# Refining a nanobody against an antitoxin-like protein

A glutamate on one of the target's helices is the hub of this site, with charged, aromatic and aliphatic side chains of a nanobody gathered around it. The target is an Antitoxin Xre/MbcA/ParS-like toxin-binding domain-containing protein from Gammaproteobacteria. All structures and binding effects here are computed estimates that only experiments could confirm.

Target sequence: MEIEMAISDTPPEHIVQSALLQNKAESAVGLKIACRIIQQWGASADQIEQILNLPYDLCQEAIEMAEVSLQPDQLHRIALVLDIHASLRSLFMNPDNVKGFITMQNYNAFFAGQTPLELLASGDMDELIRLKEHLSGLLIS

Starting nanobody: QVQLQESGGGLVQAGGSLRLSCAVSGIVEGISRIYWYRQAPGKQRELVAIIYSGGTILYADSAKGRFTISRDNTKNTVYLQMDNLKPEDTAVYYCNAVRGGVHYWGQGTQVTVSS

Modelled complex:
Amino acid sequence: MEIEMAISDTPPEHIVQSALLQNKAESAVGLKIACRIIQQWGASADQIEQILNLPYDLCQEAIEMAEVSLQPDQLHRIALVLDIHASLRSLFMNPDNVKGFITMQNYNAFFAGQTPLELLASGDMDELIRLKEHLSGLLIS
Amino acid sequence: QVQLQESGGGLVQAGGSLRLSCAVSGIVEGISRIYWYRQAPGKQRELVAIIYSGGTILYADSAKGRFTISRDNTKNTVYLQMDNLKPEDTAVYYCNAVRGGVHYWGQGTQVTVSS
């Protein structure tokens, strides 16, 4: 059965992390959705591993699993991916334009010629947080 | 290159508990994950649980809330703690390790749960 994040609503970061930590079934759902999102962005296996700080094979193996026990860092990264995706879907009415944005070099000062995907795949938690905050700012402005 | 030996199976009453062990020997460095599978007579082998070298654990629906996978790196052993056992848990339990993309299997240990 396909699971869609509830009409792109994304709970506050601390609530998502707490729920995922205390509910291994919710963690399995969150992981599956995050893996699908990053794959739809066009990320390679190596990029997925850097974004989520977990082995790529875990994305495939989680599909049929009911529960997963993840580290707090991994849960935080999943929450950030869900938040970033929700923001991108709010900025781009056509879902195909999300992938276009994510994969194209961007000379805006924030991206400095990197693709947003390259920034996300640095493996650095601070970069995910920076992007989330940047996109939140665009939505308000 | 990787050798696995399961132990701890046996006959147990419904509602009881068993702890299975998977002793890993040979070249253990580079094992990315270890699985527990089970196969009941006349049925397909099914995945029960996975533990990744980085510590991530996954459980199938059949194991949810009753089984716990863990490891002791000092003994190169992975455990499956099985609680509240039911007759449908009767099966041969196998561990499997992945190293360099290659799967290595143990010989299995019989678990029999009587009603």

Numbering runs sequentially along each chain, without an antibody scheme. In the starting model, binder R33 in CDR1 forms salt bridges with target D57 and with that glutamate, E61, which also meets binder Y35, I50 and Y52. Binder L47, I50 and L58 lie against target M65. In CDR2, the backbone of binder I57 and Y59 pairs with a target strand running from A66 to S69. Both chains have a leucine numbered 58.

1. The predicted interface of Y59G is likely far worse than that of the starting design. Binder Y59 makes backbone hydrogen bonds with target A66 and E67 and rests against E67, whereas the mutant has no reliable placement. Glycine could still form those bonds, so the probable cause is lost side-chain packing or a backbone too flexible to stay paired.

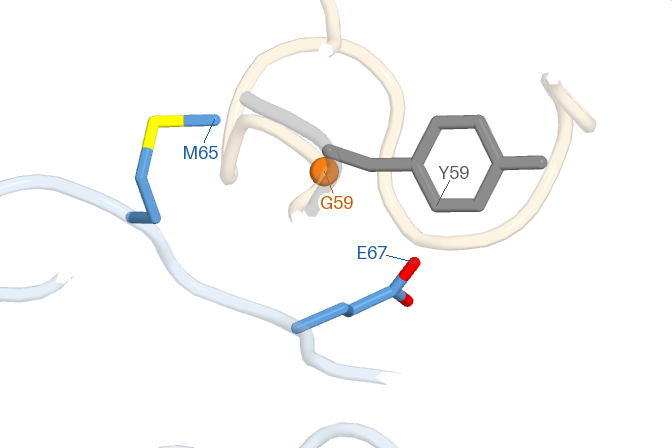
Y59G near target M65 and E67, with the old side chain in gray, the new residue in orange and the target in blue. Each close-up shows one of several predicted models, with close polar atoms joined by dashes; the text counts only contacts that most of the models share.

2. For the Y52P mutant, predicted binding probably deteriorates sharply from the start. Binder Y52 lies against target P55 and L58 and hydrogen-bonds to target E61 and the backbone of target L58. With proline, the docking becomes uncertain. Proline offers neither an aromatic ring nor a hydroxyl, and it may also distort CDR2.

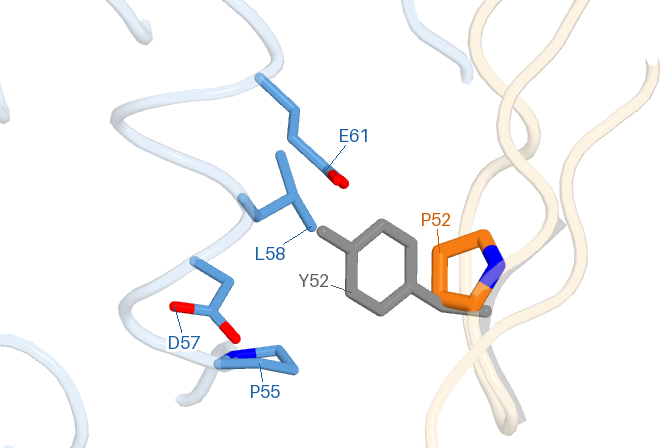
Y52P laid onto the earlier design's pose, with target P55, D57, L58 and E61.

3. The R33Y mutant shows much poorer predicted binding than the start. Binder R33 touches target D57 and pairs its positive charge with D57 and E61, while the tyrosine version finds no dependable binding mode. A neutral ring presumably leaves these neighboring acids without the countercharge they need.

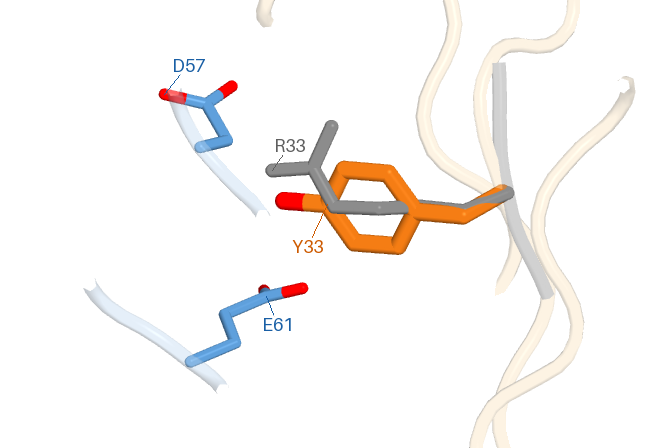
R33Y laid onto the earlier design's pose, with target D57 and E61.

4. According to the structural model, L58F greatly decreases binding relative to the start. Binder L58 nestles among target L58, A62, M65 and V68, a hydrophobic patch between helix and strand. The mutant cannot be placed with confidence. Phenylalanine is hydrophobic too, so its larger, flat ring is probably a poor match in shape.

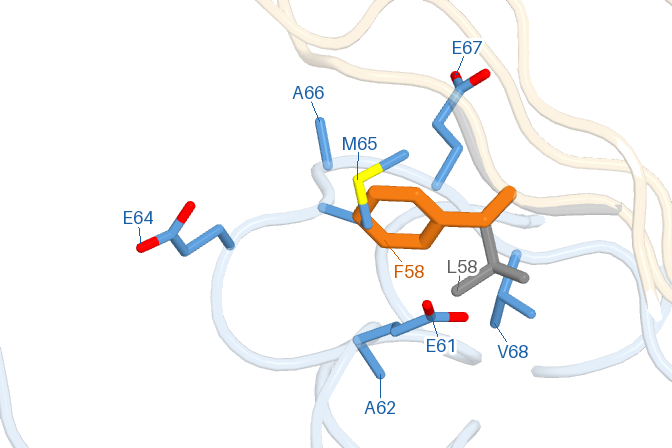
L58F laid onto the earlier design's pose, with target E61, A62, M65 and V68 among its neighbors.

5. The predicted outcome of T56V is a more stable complex than the starting one. Binder T56 touches target L58, and valine keeps that contact while also reaching target L70. Exchanging a hydroxyl for a methyl group barely alters the size, but it plausibly suits these nonpolar leucines better. T56V is carried forward as the best design so far.

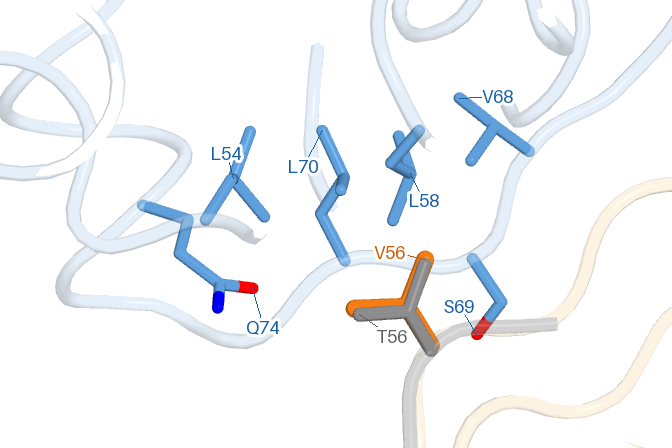
T56V beside target L54, L58, V68, S69, L70 and Q74.

6. When I57L+Y59F is introduced, the modelled complex is tighter than with T56V alone. Binder L57 keeps the backbone hydrogen bond to target S69 and now also presses against that residue. Binder F59 retains the tyrosine's contacts with target A66 and E67, and binder G65 gains a backbone hydrogen bond to E67. The paired strands may sit together more snugly, although neither replacement can be credited alone. Both are kept.

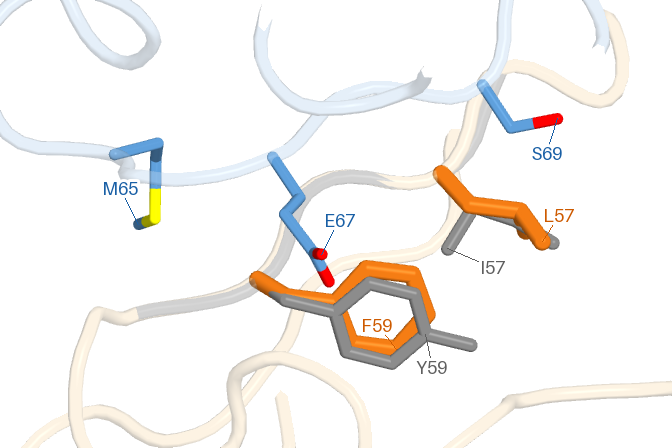
I57L+Y59F alongside target M65, E67 and S69.

7. The predicted interface of L57D+F59Y is likely worse than that of the best design so far. Both positions keep their contacts with the target strand. Binder G55 gains a backbone hydrogen bond to target Q71, while binder I50 loses touch with target M65. These shifts do not clearly explain the decline, though aspartate's low preference for strands may contribute. The pair is dropped.

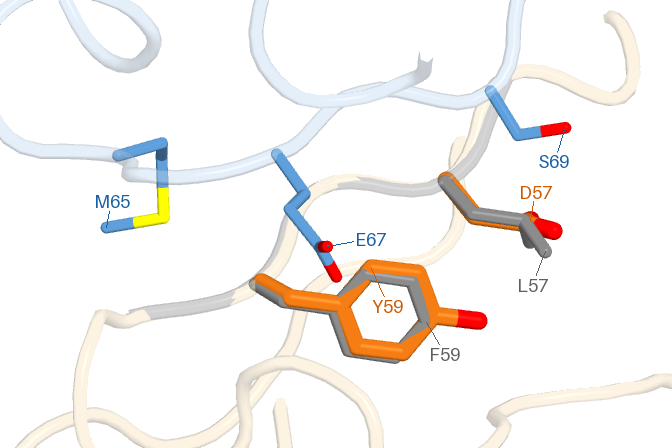
L57D+F59Y alongside target M65, E67 and S69.

8. For the F59K mutant, computed binding probably falls far below that of the best design so far. Lysine preserves the phenylalanine's backbone bonds and packing, and even adds a salt bridge to target E67. However, binder K64 and G65 both lose their contacts with E67. The new charge pair apparently cannot make up for an aromatic ring that may organize this corner of the binder.

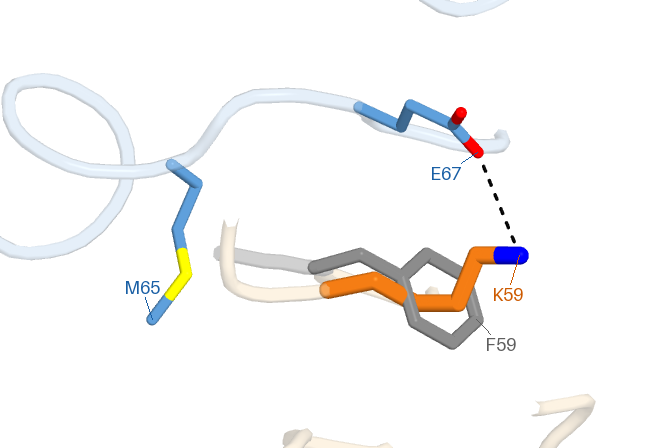
F59K next to target M65 and E67.

9. The L58I mutant shows much poorer predicted binding than the best design so far. Leucine occupies the hydrophobic patch around target A62 and M65, but its isomer yields no trustworthy complex. Isoleucine branches closer to the backbone, which suggests that matching volume and hydrophobicity is not enough at this position.

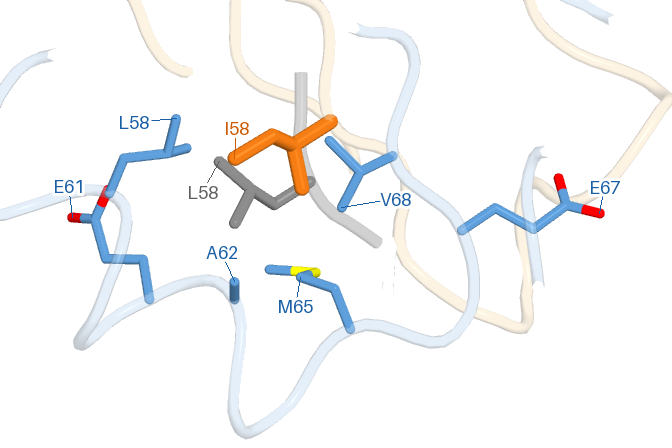
L58I among target L58, E61, A62, M65, E67 and V68.

10. According to the structural model, L57E+F59Y leaves binding about level with the best design so far, which stays in place. The strand contacts persist, and binder I50 again parts from target M65, so that loss alone is unlikely to explain mutant 7. The two mutants differ only in glutamate versus aspartate at binder position 57. Negative charge therefore seems tolerable there, and glutamate may simply suit a strand better.

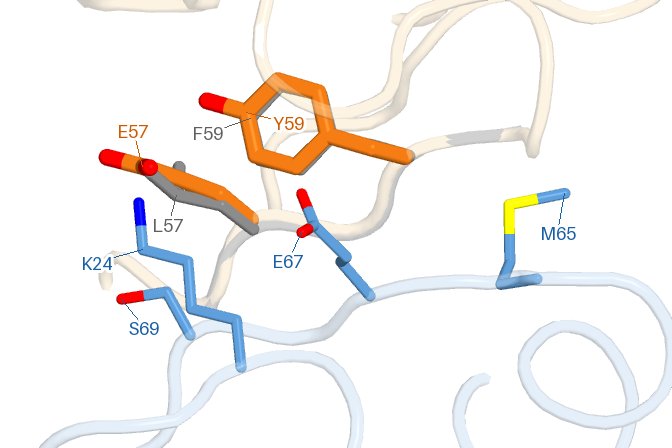
L57E+F59Y with target K24, M65, E67 and S69.

11. The predicted outcome of L58K is a complex far less stable than the best design so far. The leucine's close packing gives way to an arrangement too uncertain to interpret. Lysine would bring a charge into a largely nonpolar patch, where shedding its water is probably costly.

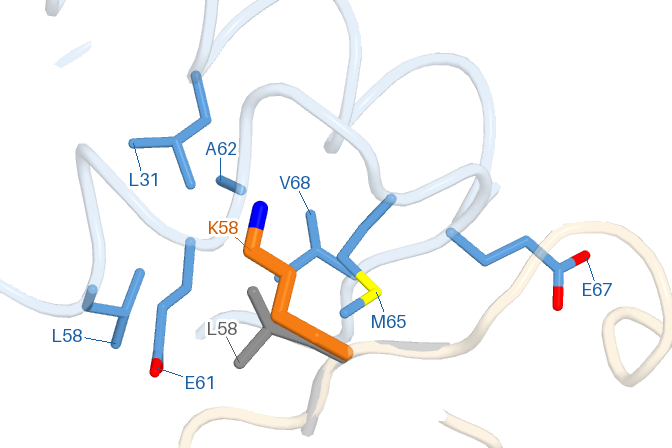
L58K laid onto the earlier design's pose, with target L58, A62, M65 and V68 among its neighbors.

12. When I50P is introduced into the best design so far, the modelled complex is much weaker. Binder I50 lies against target E61 and M65, linking the acidic and hydrophobic parts of the site, and the mutant has no convincing fit. Proline lacks a backbone NH, so it may disrupt the binder's own strand as well as this packing.

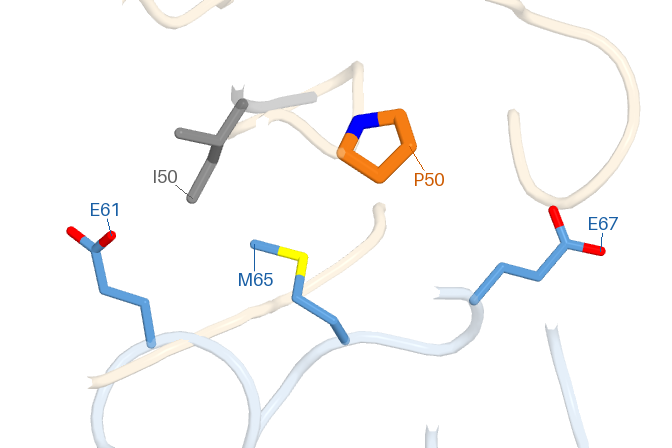
I50P laid onto the earlier design's pose, with target E61, M65 and E67.

13. The predicted interface of R33Y+Y35K is likely far worse than that of the best design so far. Binder Y33 trades the arginine's salt bridges for a hydrogen bond to target D57, and it touches target D57 and L58. Binder K35 forms a salt bridge with target E61 in place of the tyrosine's hydrogen bond and packing. Meanwhile, binder Y52 loses its hydrogen bonds and binder I50 leaves target M65. Relocating the positive charge appears to unsettle the surrounding network, though the blame cannot be divided between the replacements.

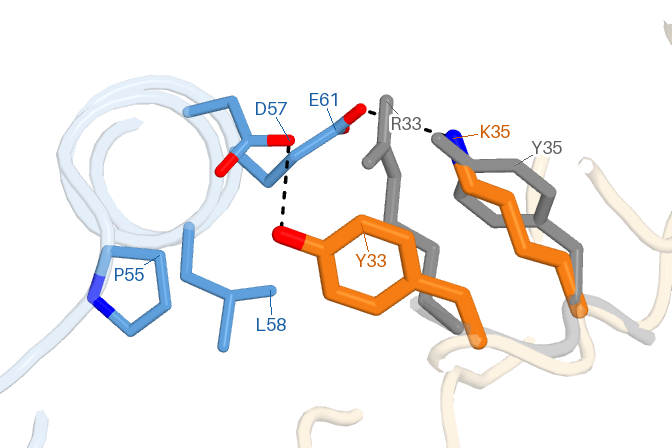
R33Y+Y35K facing target P55, D57, L58 and E61.

14. For the R33K mutant, predicted binding probably improves on the best design so far. Lysine gives up the arginine's packing against target D57 but keeps the salt bridges with D57 and E61. Binder Y52 shifts a hydrogen bond from target E61 to D57 and settles against D57, while binder L58 gains contact with E61. The slimmer cation may satisfy the acids while leaving its neighbors room to adjust. R33K is carried forward.

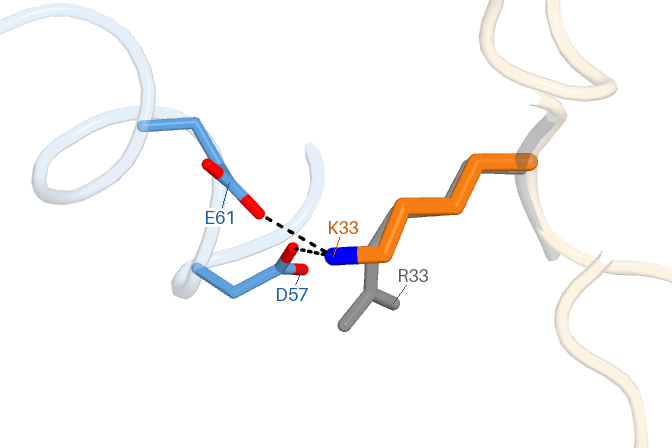
R33K facing target D57 and E61.

15. The L58Y+F59W mutant shows much poorer predicted binding than the best design so far. Before the change, binder L58 touches target L58, E61, A62 and M65, and binder F59 pairs with the target strand. Afterward, no reliable contacts can be assigned. The earlier L58F result makes the ring at position 58 a suspect, but the tryptophan is never tested alone.

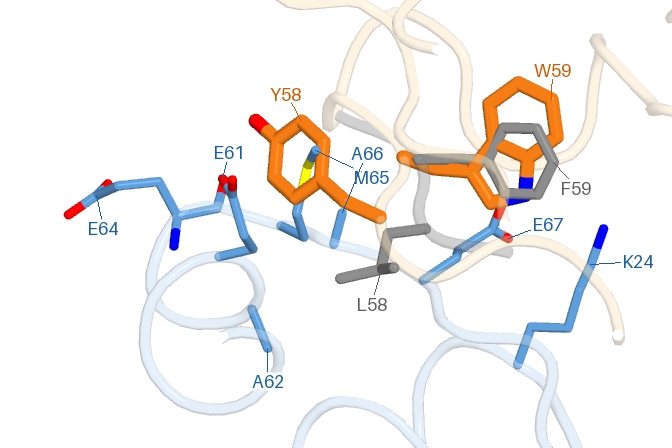
L58Y+F59W laid onto the earlier design's pose, with target E61, A62, M65, A66 and E67 among its neighbors.

The best design overall is mutant 14, which carries R33K+T56V+I57L+Y59F. It is predicted to bind far better than the start, and its interface is modelled with confidence.

Final nanobody: QVQLQESGGGLVQAGGSLRLSCAVSGIVEGISKIYWYRQAPGKQRELVAIIYSGGVLLFADSAKGRFTISRDNTKNTVYLQMDNLKPEDTAVYYCNAVRGGVHYWGQGTQVTVSS

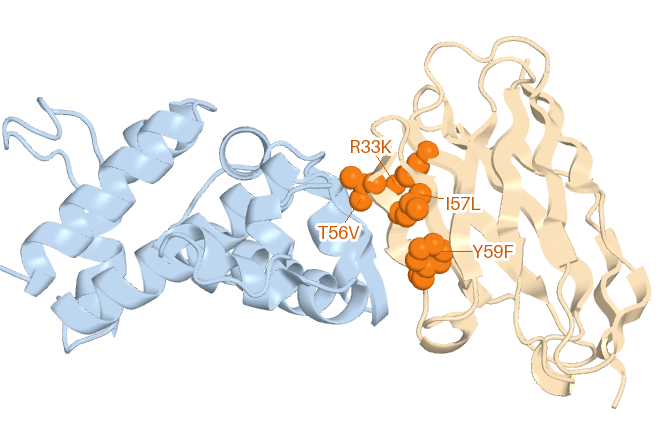
The whole final complex, with the target in pale blue, the binder in pale orange and the side chains that differ from the start as orange spheres.

For this target, the predictions favor a positive charge at binder position 33, with lysine ahead of arginine, facing target D57 and E61. Binder Y35, I50 and Y52 surround those acids with packing and hydrogen bonds. The hydrophobic patch prefers leucine at binder position 58 over every alternative tried, and valine suits position 56 beside target L58 and L70. Along the target strand, the models favor backbone pairing through binder positions 57 and 59, with leucine and phenylalanine or, about equally, glutamate and tyrosine.

The predictions argue against tyrosine at binder position 33, proline at 50 or 52, aromatic, charged or beta-branched residues at 58, and glycine or lysine at 59. Aspartate at 57 also fares worse than glutamate. A new salt bridge or hydrogen bond is best judged together with the neighboring contacts it displaces.